The target was a DUF1885 domain-containing protein from Geobacillus, possibly a single domain of a longer chain. The site lay across several of its beta strands and the adjoining loops, a surface mixing charged, polar and nonpolar side chains.

Target sequence: MNTCLKLPAGKTVTIEEVKQLLERYRTALGKTGEQLGWAYGQAAFPYAVGEHEAALYLQGDGRLYKGIVISVRTTEEATFIDVALPPGATHGDKGKANEFSKWLGKALGGELHLFSGRTMVFGSA

The binder was a 63-residue miniprotein that met this surface with two helices and the loop between them.

Starting sequence: MTAIELTRLIIKHLLKAFALINELVQREGLYKDREANAVFKSISTGMWNSVQLYQRLEAEANQ

Structure prediction before any mutation:
Amino acid sequence: MNTCLKLPAGKTVTIEEVKQLLERYRTALGKTGEQLGWAYGQAAFPYAVGEHEAALYLQGDGRLYKGIVISVRTTEEATFIDVALPPGATHGDKGKANEFSKWLGKALGGELHLFSGRTMVFGSA
Amino acid sequence: MTAIELTRLIIKHLLKAFALINELVQREGLYKDREANAVFKSISTGMWNSVQLYQRLEAEANQ
């Protein structure tokens, strides 16, 4: 149960760069959330970020959000970012995983395979 | 080898298996295949639990 972003030909990313892009998501949503109400910014990134063996483990508080796993894999074809739901993941986790996947796609370009089976293409024109 | 070091190695090897199952699913279009998803779930569960164990052992070592 995961999303998968295939980066454009020749493009790579490190897990540290992915971590920084998620930090930018957190900051950007905080500013946007001012129009949407007092609690929106607090709920934008409801995880503590841990890193173990070059994967990110986003750990929620266990109520509305349990967690998300994010990793980078490189094949002979391309570099991929996998966003996966751990066991017992909530509907909130799935929603956030979708948001993070689309954010990463917007930032890096490529082709995103969603939980729904849909594919989104992000261009870098 | 310490318990912390063993746990770190478990996480490392599970991440390699995780990369392989993700590649298998993506390459073969197995996103809705029951058995492939069961393998994916087993590996991801192991990873998540191993990180929880690692964090506990690390905390116990510090106090």
């Amino acid at each position: 149960m995961n999303t998968c972003l295939k980066l454009p030909a020749g493009k790579t990313v490190t897990i540290e760069e992915v971590k920084q892009l998620l930090e930018r998501y957190r900051t950007a949503l905080g500013k946007t959330g001012e129009q949407l109400g007092w609690a929106y910014g607090q709920a934008a990134f409801p995880y503590a970020v841990g890193e173990h063996e070059a994967a990110l483990y986003l750990q929620g508080d266990g109520r509305l959000y349990k967690g998300i796993v994010i990793s980078v894999r490189t094949t002979e074809e391309a570099t991929f970012i996998d966003v996966a739901l751990p066991p017992g993941a909530t509907h909130g986790d799935k929603g956030k995983a979708n948001e993070f996947s689309k954010w990463l796609g917007k930032a890096l370009g490529g082709e995103l395979h969603l939980f729904s089976g849909r594919t989104m293409v992000f261009g870098s024109a | 080898m310490t318990a912390i070091e063993l746990t770190r190695l478990i996480i490392k090897h599970l991440l390699k298996a995780f990369a392989l199952i993700n590649e298998l699913v993506q390459r073969e279009g197995l996103y809705k295949d029951r058995e492939a998803n069961a393998v994916f779930k087993s590996i991801s569960t192991g990873m998540w639990n191993s990180v929880q164990l690692y964090q506990r052992l690390e905390a116990e070592a510090n106090q």

All structures were computed and all effects came from comparing predicted interfaces; nothing was measured. Each variant was made from, and judged against, the best design so far, called the parent sequence.

The first edit, T45F in the binder's second helix, led to a sharp fall in predicted binding. The threonine had rested against P87 in a target loop, and with phenylalanine the binder could not be placed with confidence. The ring may have been too bulky to sit beside that proline.

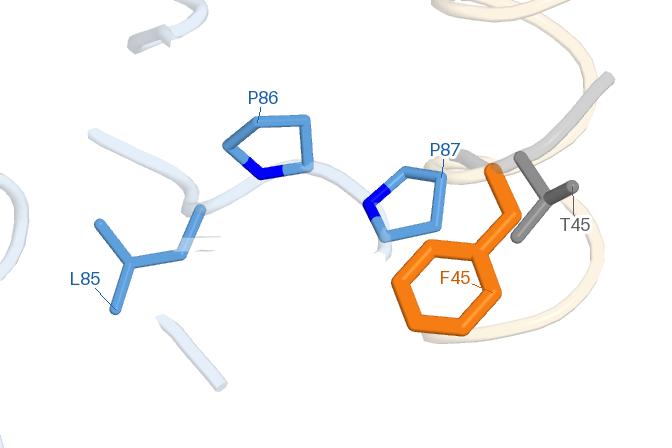
T45F is shown near target L85, P86 and P87, with the old side chain gray, the new one orange and target residues blue. Each close-up shows one of several predicted models, with close polar atoms joined by dashes; the text goes by what most predictions agree on, which may be fewer bonds.

The R8E variant, edited in the first helix, showed greatly reduced binding in the model. Binder R8 had lain against target E53 and formed a salt bridge with it. No reliable pose emerged, plausibly because glutamate turned an attraction into a repulsion between like charges.

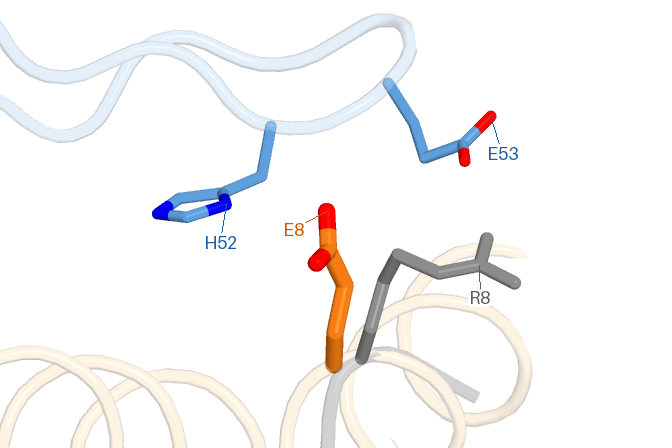
R8E is shown with target H52 and E53.

The model estimated that R8H also severely diminished binding. Histidine is shorter than arginine and mostly uncharged at neutral pH, so it probably could not sustain the salt bridge to target E53. The pose was too uncertain to check this.

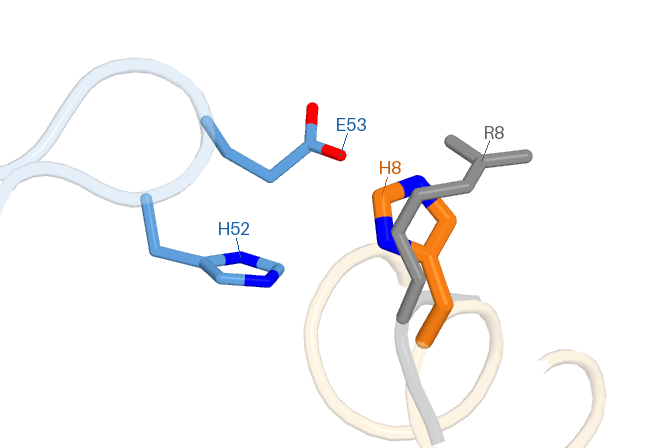
R8H appears beside target H52 and E53.

The model suggested that R8K left affinity far lower than before. Lysine preserved the positive charge, yet the binder found no dependable position. Charge alone therefore seemed insufficient: target E53 may have needed the reach of arginine, or its flat guanidinium group, which can engage both oxygens of a carboxylate.

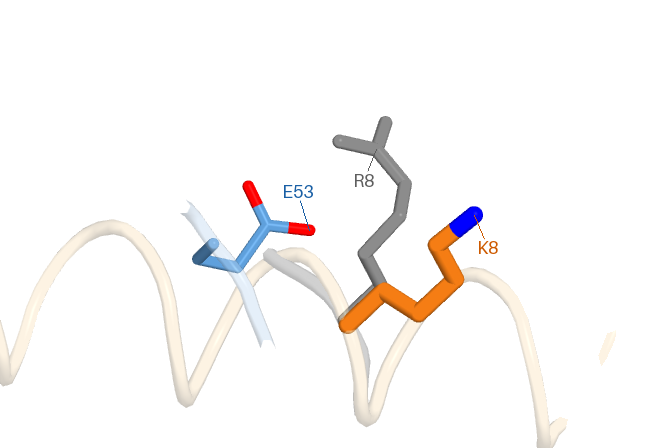
R8K is drawn with target E53.

Against the parent sequence, A19F was predicted to bind worse. This first-helix alanine had touched target R73, and phenylalanine kept that contact while also reaching target V72. The contacts did not explain the loss, but they showed that touching more of the target need not improve a design.

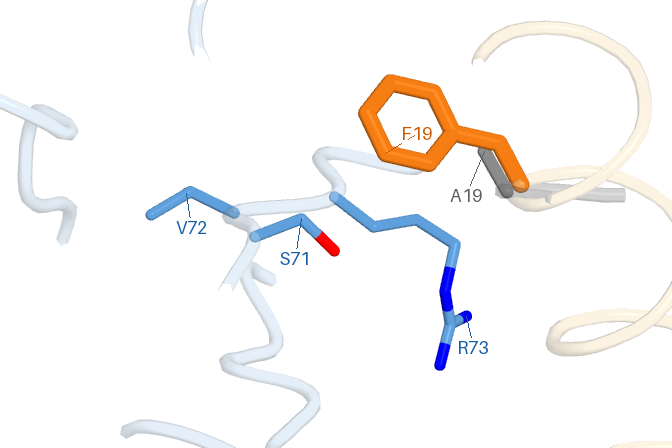
A19F is shown with target S71, V72 and R73.

For Y31F, in the binder's loop, the computed result was a steep deterioration in binding. The tyrosine had leaned on target H113, and removing just its hydroxyl left the complex poorly defined. A polar tip may have mattered here, although no hydrogen bond from it to the target had been seen.

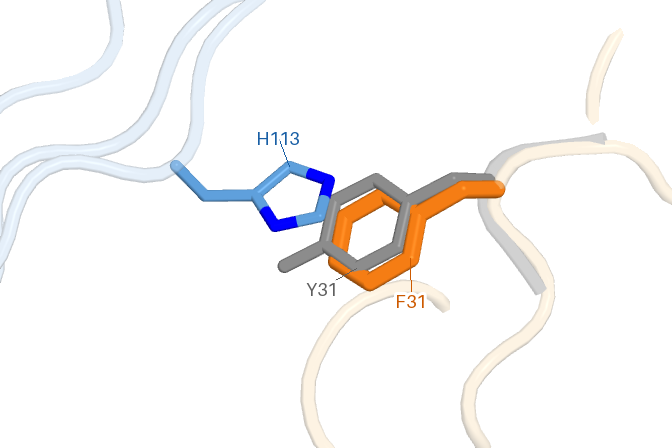
Y31F is overlaid on the parent's pose beside target H113.

The R8F variant showed much weaker predicted binding and no trustworthy pose. A phenyl ring offered target E53 neither a positive charge nor a hydrogen-bond donor, consistent with a specific need for arginine at this binder position.

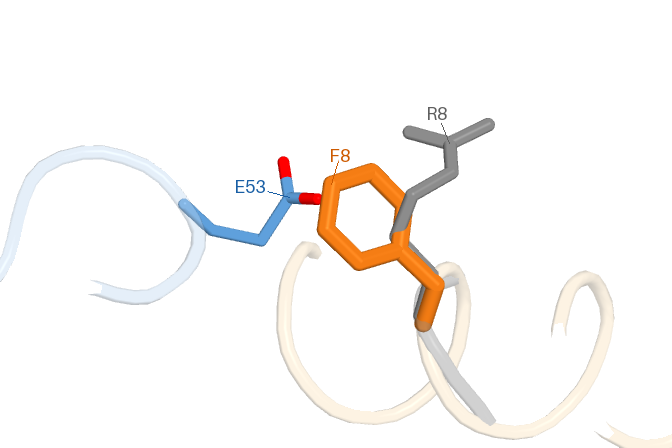
R8F is overlaid on the parent's pose near target E53.

By the model's estimate, W48F greatly diminished binding. Binder W48, on the second helix, had spanned target Y57, Q59, G67 and V69 in the strands and P86 and P87 in a loop. The variant's placement was uncertain, but its smaller ring probably could not cover so broad a patch.

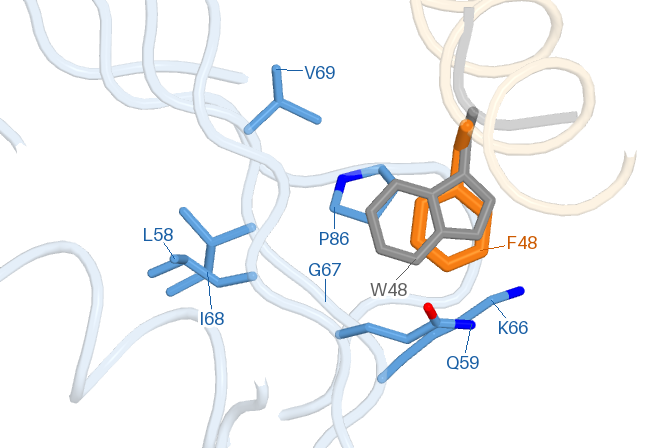
W48F is shown among target Q59, G67, V69 and P86.

The prediction for K12L put affinity far below that of the parent sequence. Binder K12, one helical turn from R8, had also lain against target E53. Leucine gave no credible pose, perhaps because the acidic residue favored a positive neighbor even without a direct salt bridge. The starting design thus remained the parent sequence.

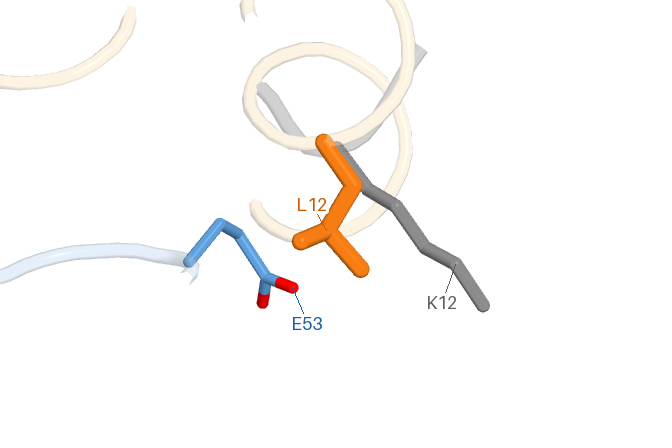
K12L is superimposed on the parent's pose beside target E53.

Compared with the parent sequence, L15T was predicted to bind better. The first-helix leucine had pressed against target E53 and A55, whereas threonine only grazed those residues and target Y57. A smaller, more polar side chain may have eased crowding or suited the nearby carboxylate. The edit was carried forward.

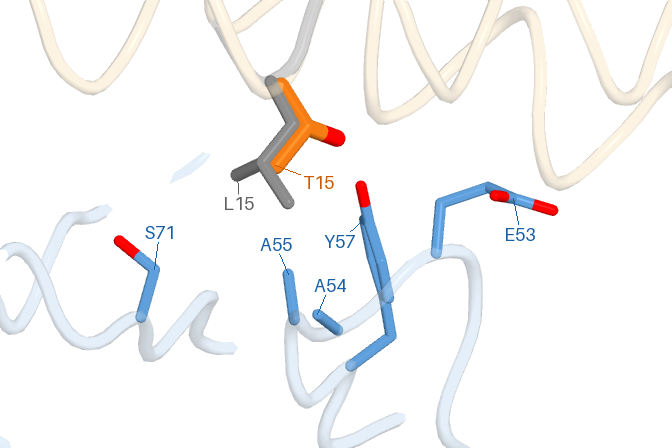
L15T is shown with target E53, A55 and Y57.

The upshot of Y31R was that predicted binding held about steady. Packing against target H113 gave way to a hydrogen bond with the backbone of target N2, and binder Q26 gained a hydrogen bond to target R73. The new interactions apparently offset the lost one, and the edit was not adopted.

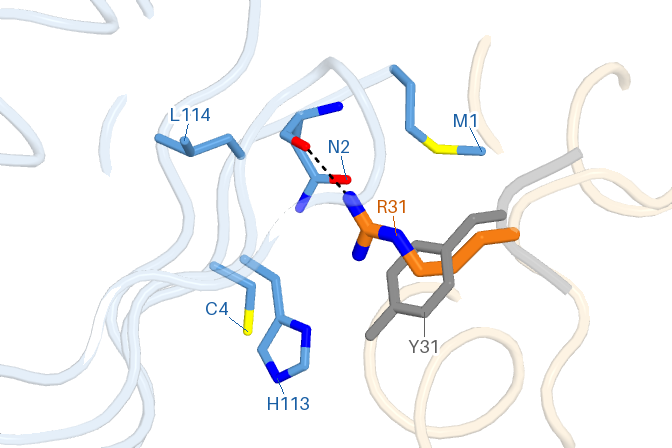
Y31R is drawn with target M1, N2 and H113.

The Y31V variant showed reduced binding in the model. Valine made no lasting contact with the target, and the loss extended beyond target H113: binder Q26 no longer met target F80, nor binder F40 target A84. A long side chain with a polar end at position 31 may have helped to seat neighboring parts of the interface.

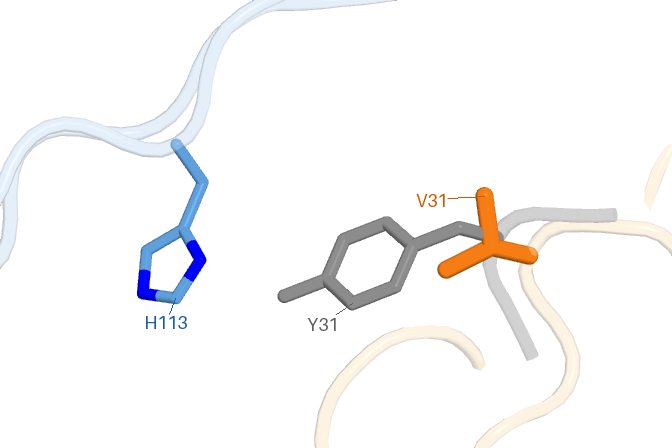
Y31V appears with target H113.

The model estimated that M47W cut binding drastically. The second-helix methionine had rested on target Y57, and the tryptophan variant could not be positioned reliably. A rigid indole probably fitted poorly where a slender, flexible chain had shared that tyrosine with binder W48 and V51.

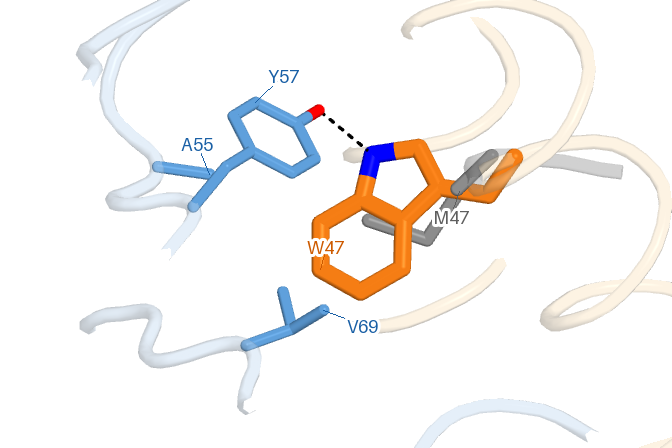
M47W is shown with target A55, Y57 and V69.

The model suggested that F40N left affinity higher than before. This second-helix phenylalanine had lain against target M1, N2 and A84. Asparagine instead formed a hydrogen bond with target N2, while binder N22 gained one to target D82. Polar pairing seemed to suit the region near the target's amino terminus better than aromatic bulk, and F40N joined L15T in the parent sequence.

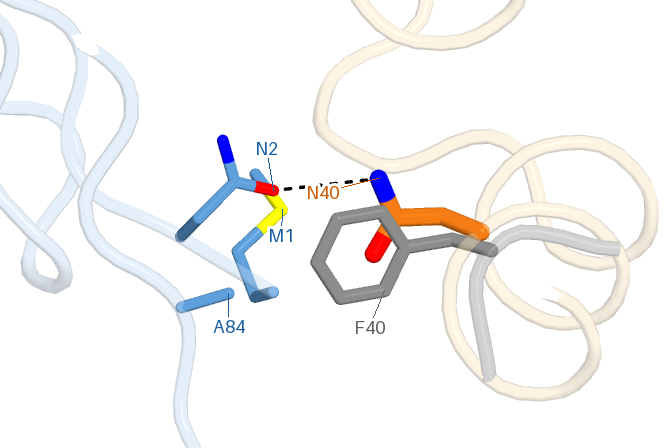
F40N is drawn with target M1, N2 and A84.

Relative to this parent sequence, E23W was expected to bind far worse. Binder E23, on the first helix, had sat against target T75, and its replacement left the pose unresolved. Either the added bulk or the loss of negative charge near target R73 could have been responsible.

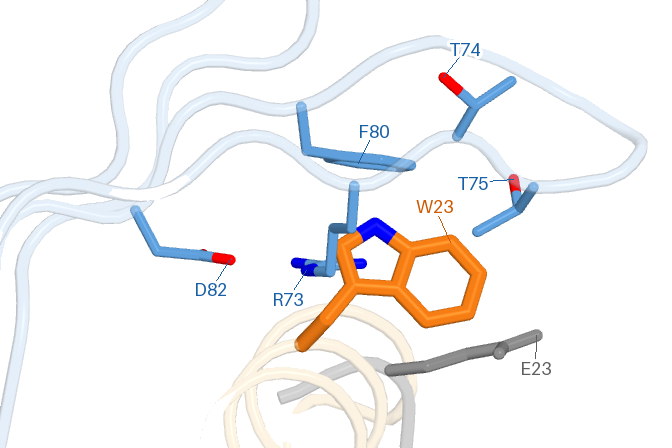
E23W is overlaid on the parent's pose near target R73, T75 and F80.

For S44V, the computed result was improved binding. The second-helix serine had only brushed target L85, whereas valine settled against target A84. Binder F18 also gained contacts with target S71 and D82, although binder N22 lost its hydrogen bond to that aspartate. Closer packing around a small nonpolar side chain apparently outweighed the loss, and the edit was kept.

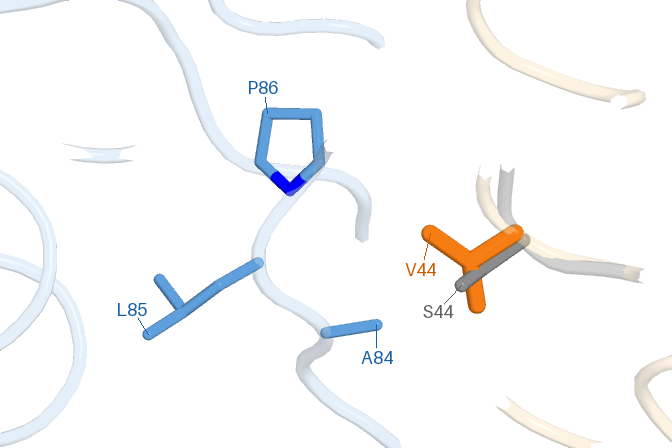
S44V is shown with target A84, L85 and P86.

The W48I variant showed a large drop in predicted binding. In the parent sequence, the tryptophan covered target Y57, Q59, K66, G67, V69, P86 and P87. Isoleucine, like phenylalanine earlier, yielded no convincing pose, suggesting that hydrophobicity could not substitute for the size and shape of the indole.

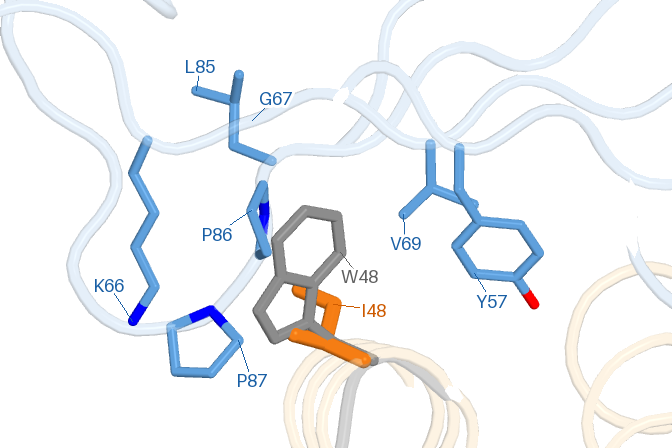
W48I is superimposed on the parent's pose among target Y57, V69, P86 and P87.

The best design overall combined L15T, F40N and S44V. It had a confidently modelled interface and was predicted to bind far better than the starting design.

Final sequence: MTAIELTRLIIKHLTKAFALINELVQREGLYKDREANAVNKSIVTGMWNSVQLYQRLEAEANQ

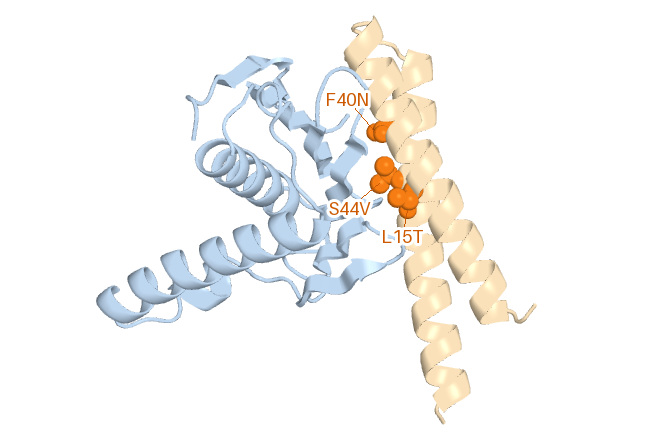
The final complex is shown with the target pale blue, the binder pale orange and the side chains that differ from the start as orange spheres.

Taken together, the predictions favored a binder with an arginine at position 8, paired with target E53 and accompanied by binder K12, and a tryptophan at position 48, bridging the target's strands and its P86–P87 loop. They also preferred modest side chains matched to their surroundings: a small polar threonine at 15, a hydrogen-bonding asparagine at 40 facing target N2, and a compact nonpolar valine at 44 against target A84. Binder position 31 did best with a long, polar-tipped residue, either tyrosine or arginine. Binder F18, N22 and Q55 were among the other residues in the final interface, but their preferences went untested.

The predictions disfavored every replacement tried for binder R8, even lysine, along with smaller side chains at 48 and purely nonpolar ones at 12 or 31. They also argued against large aromatics in place of binder A19, E23, T45 or M47, where the smaller original residues appeared to fit this surface better.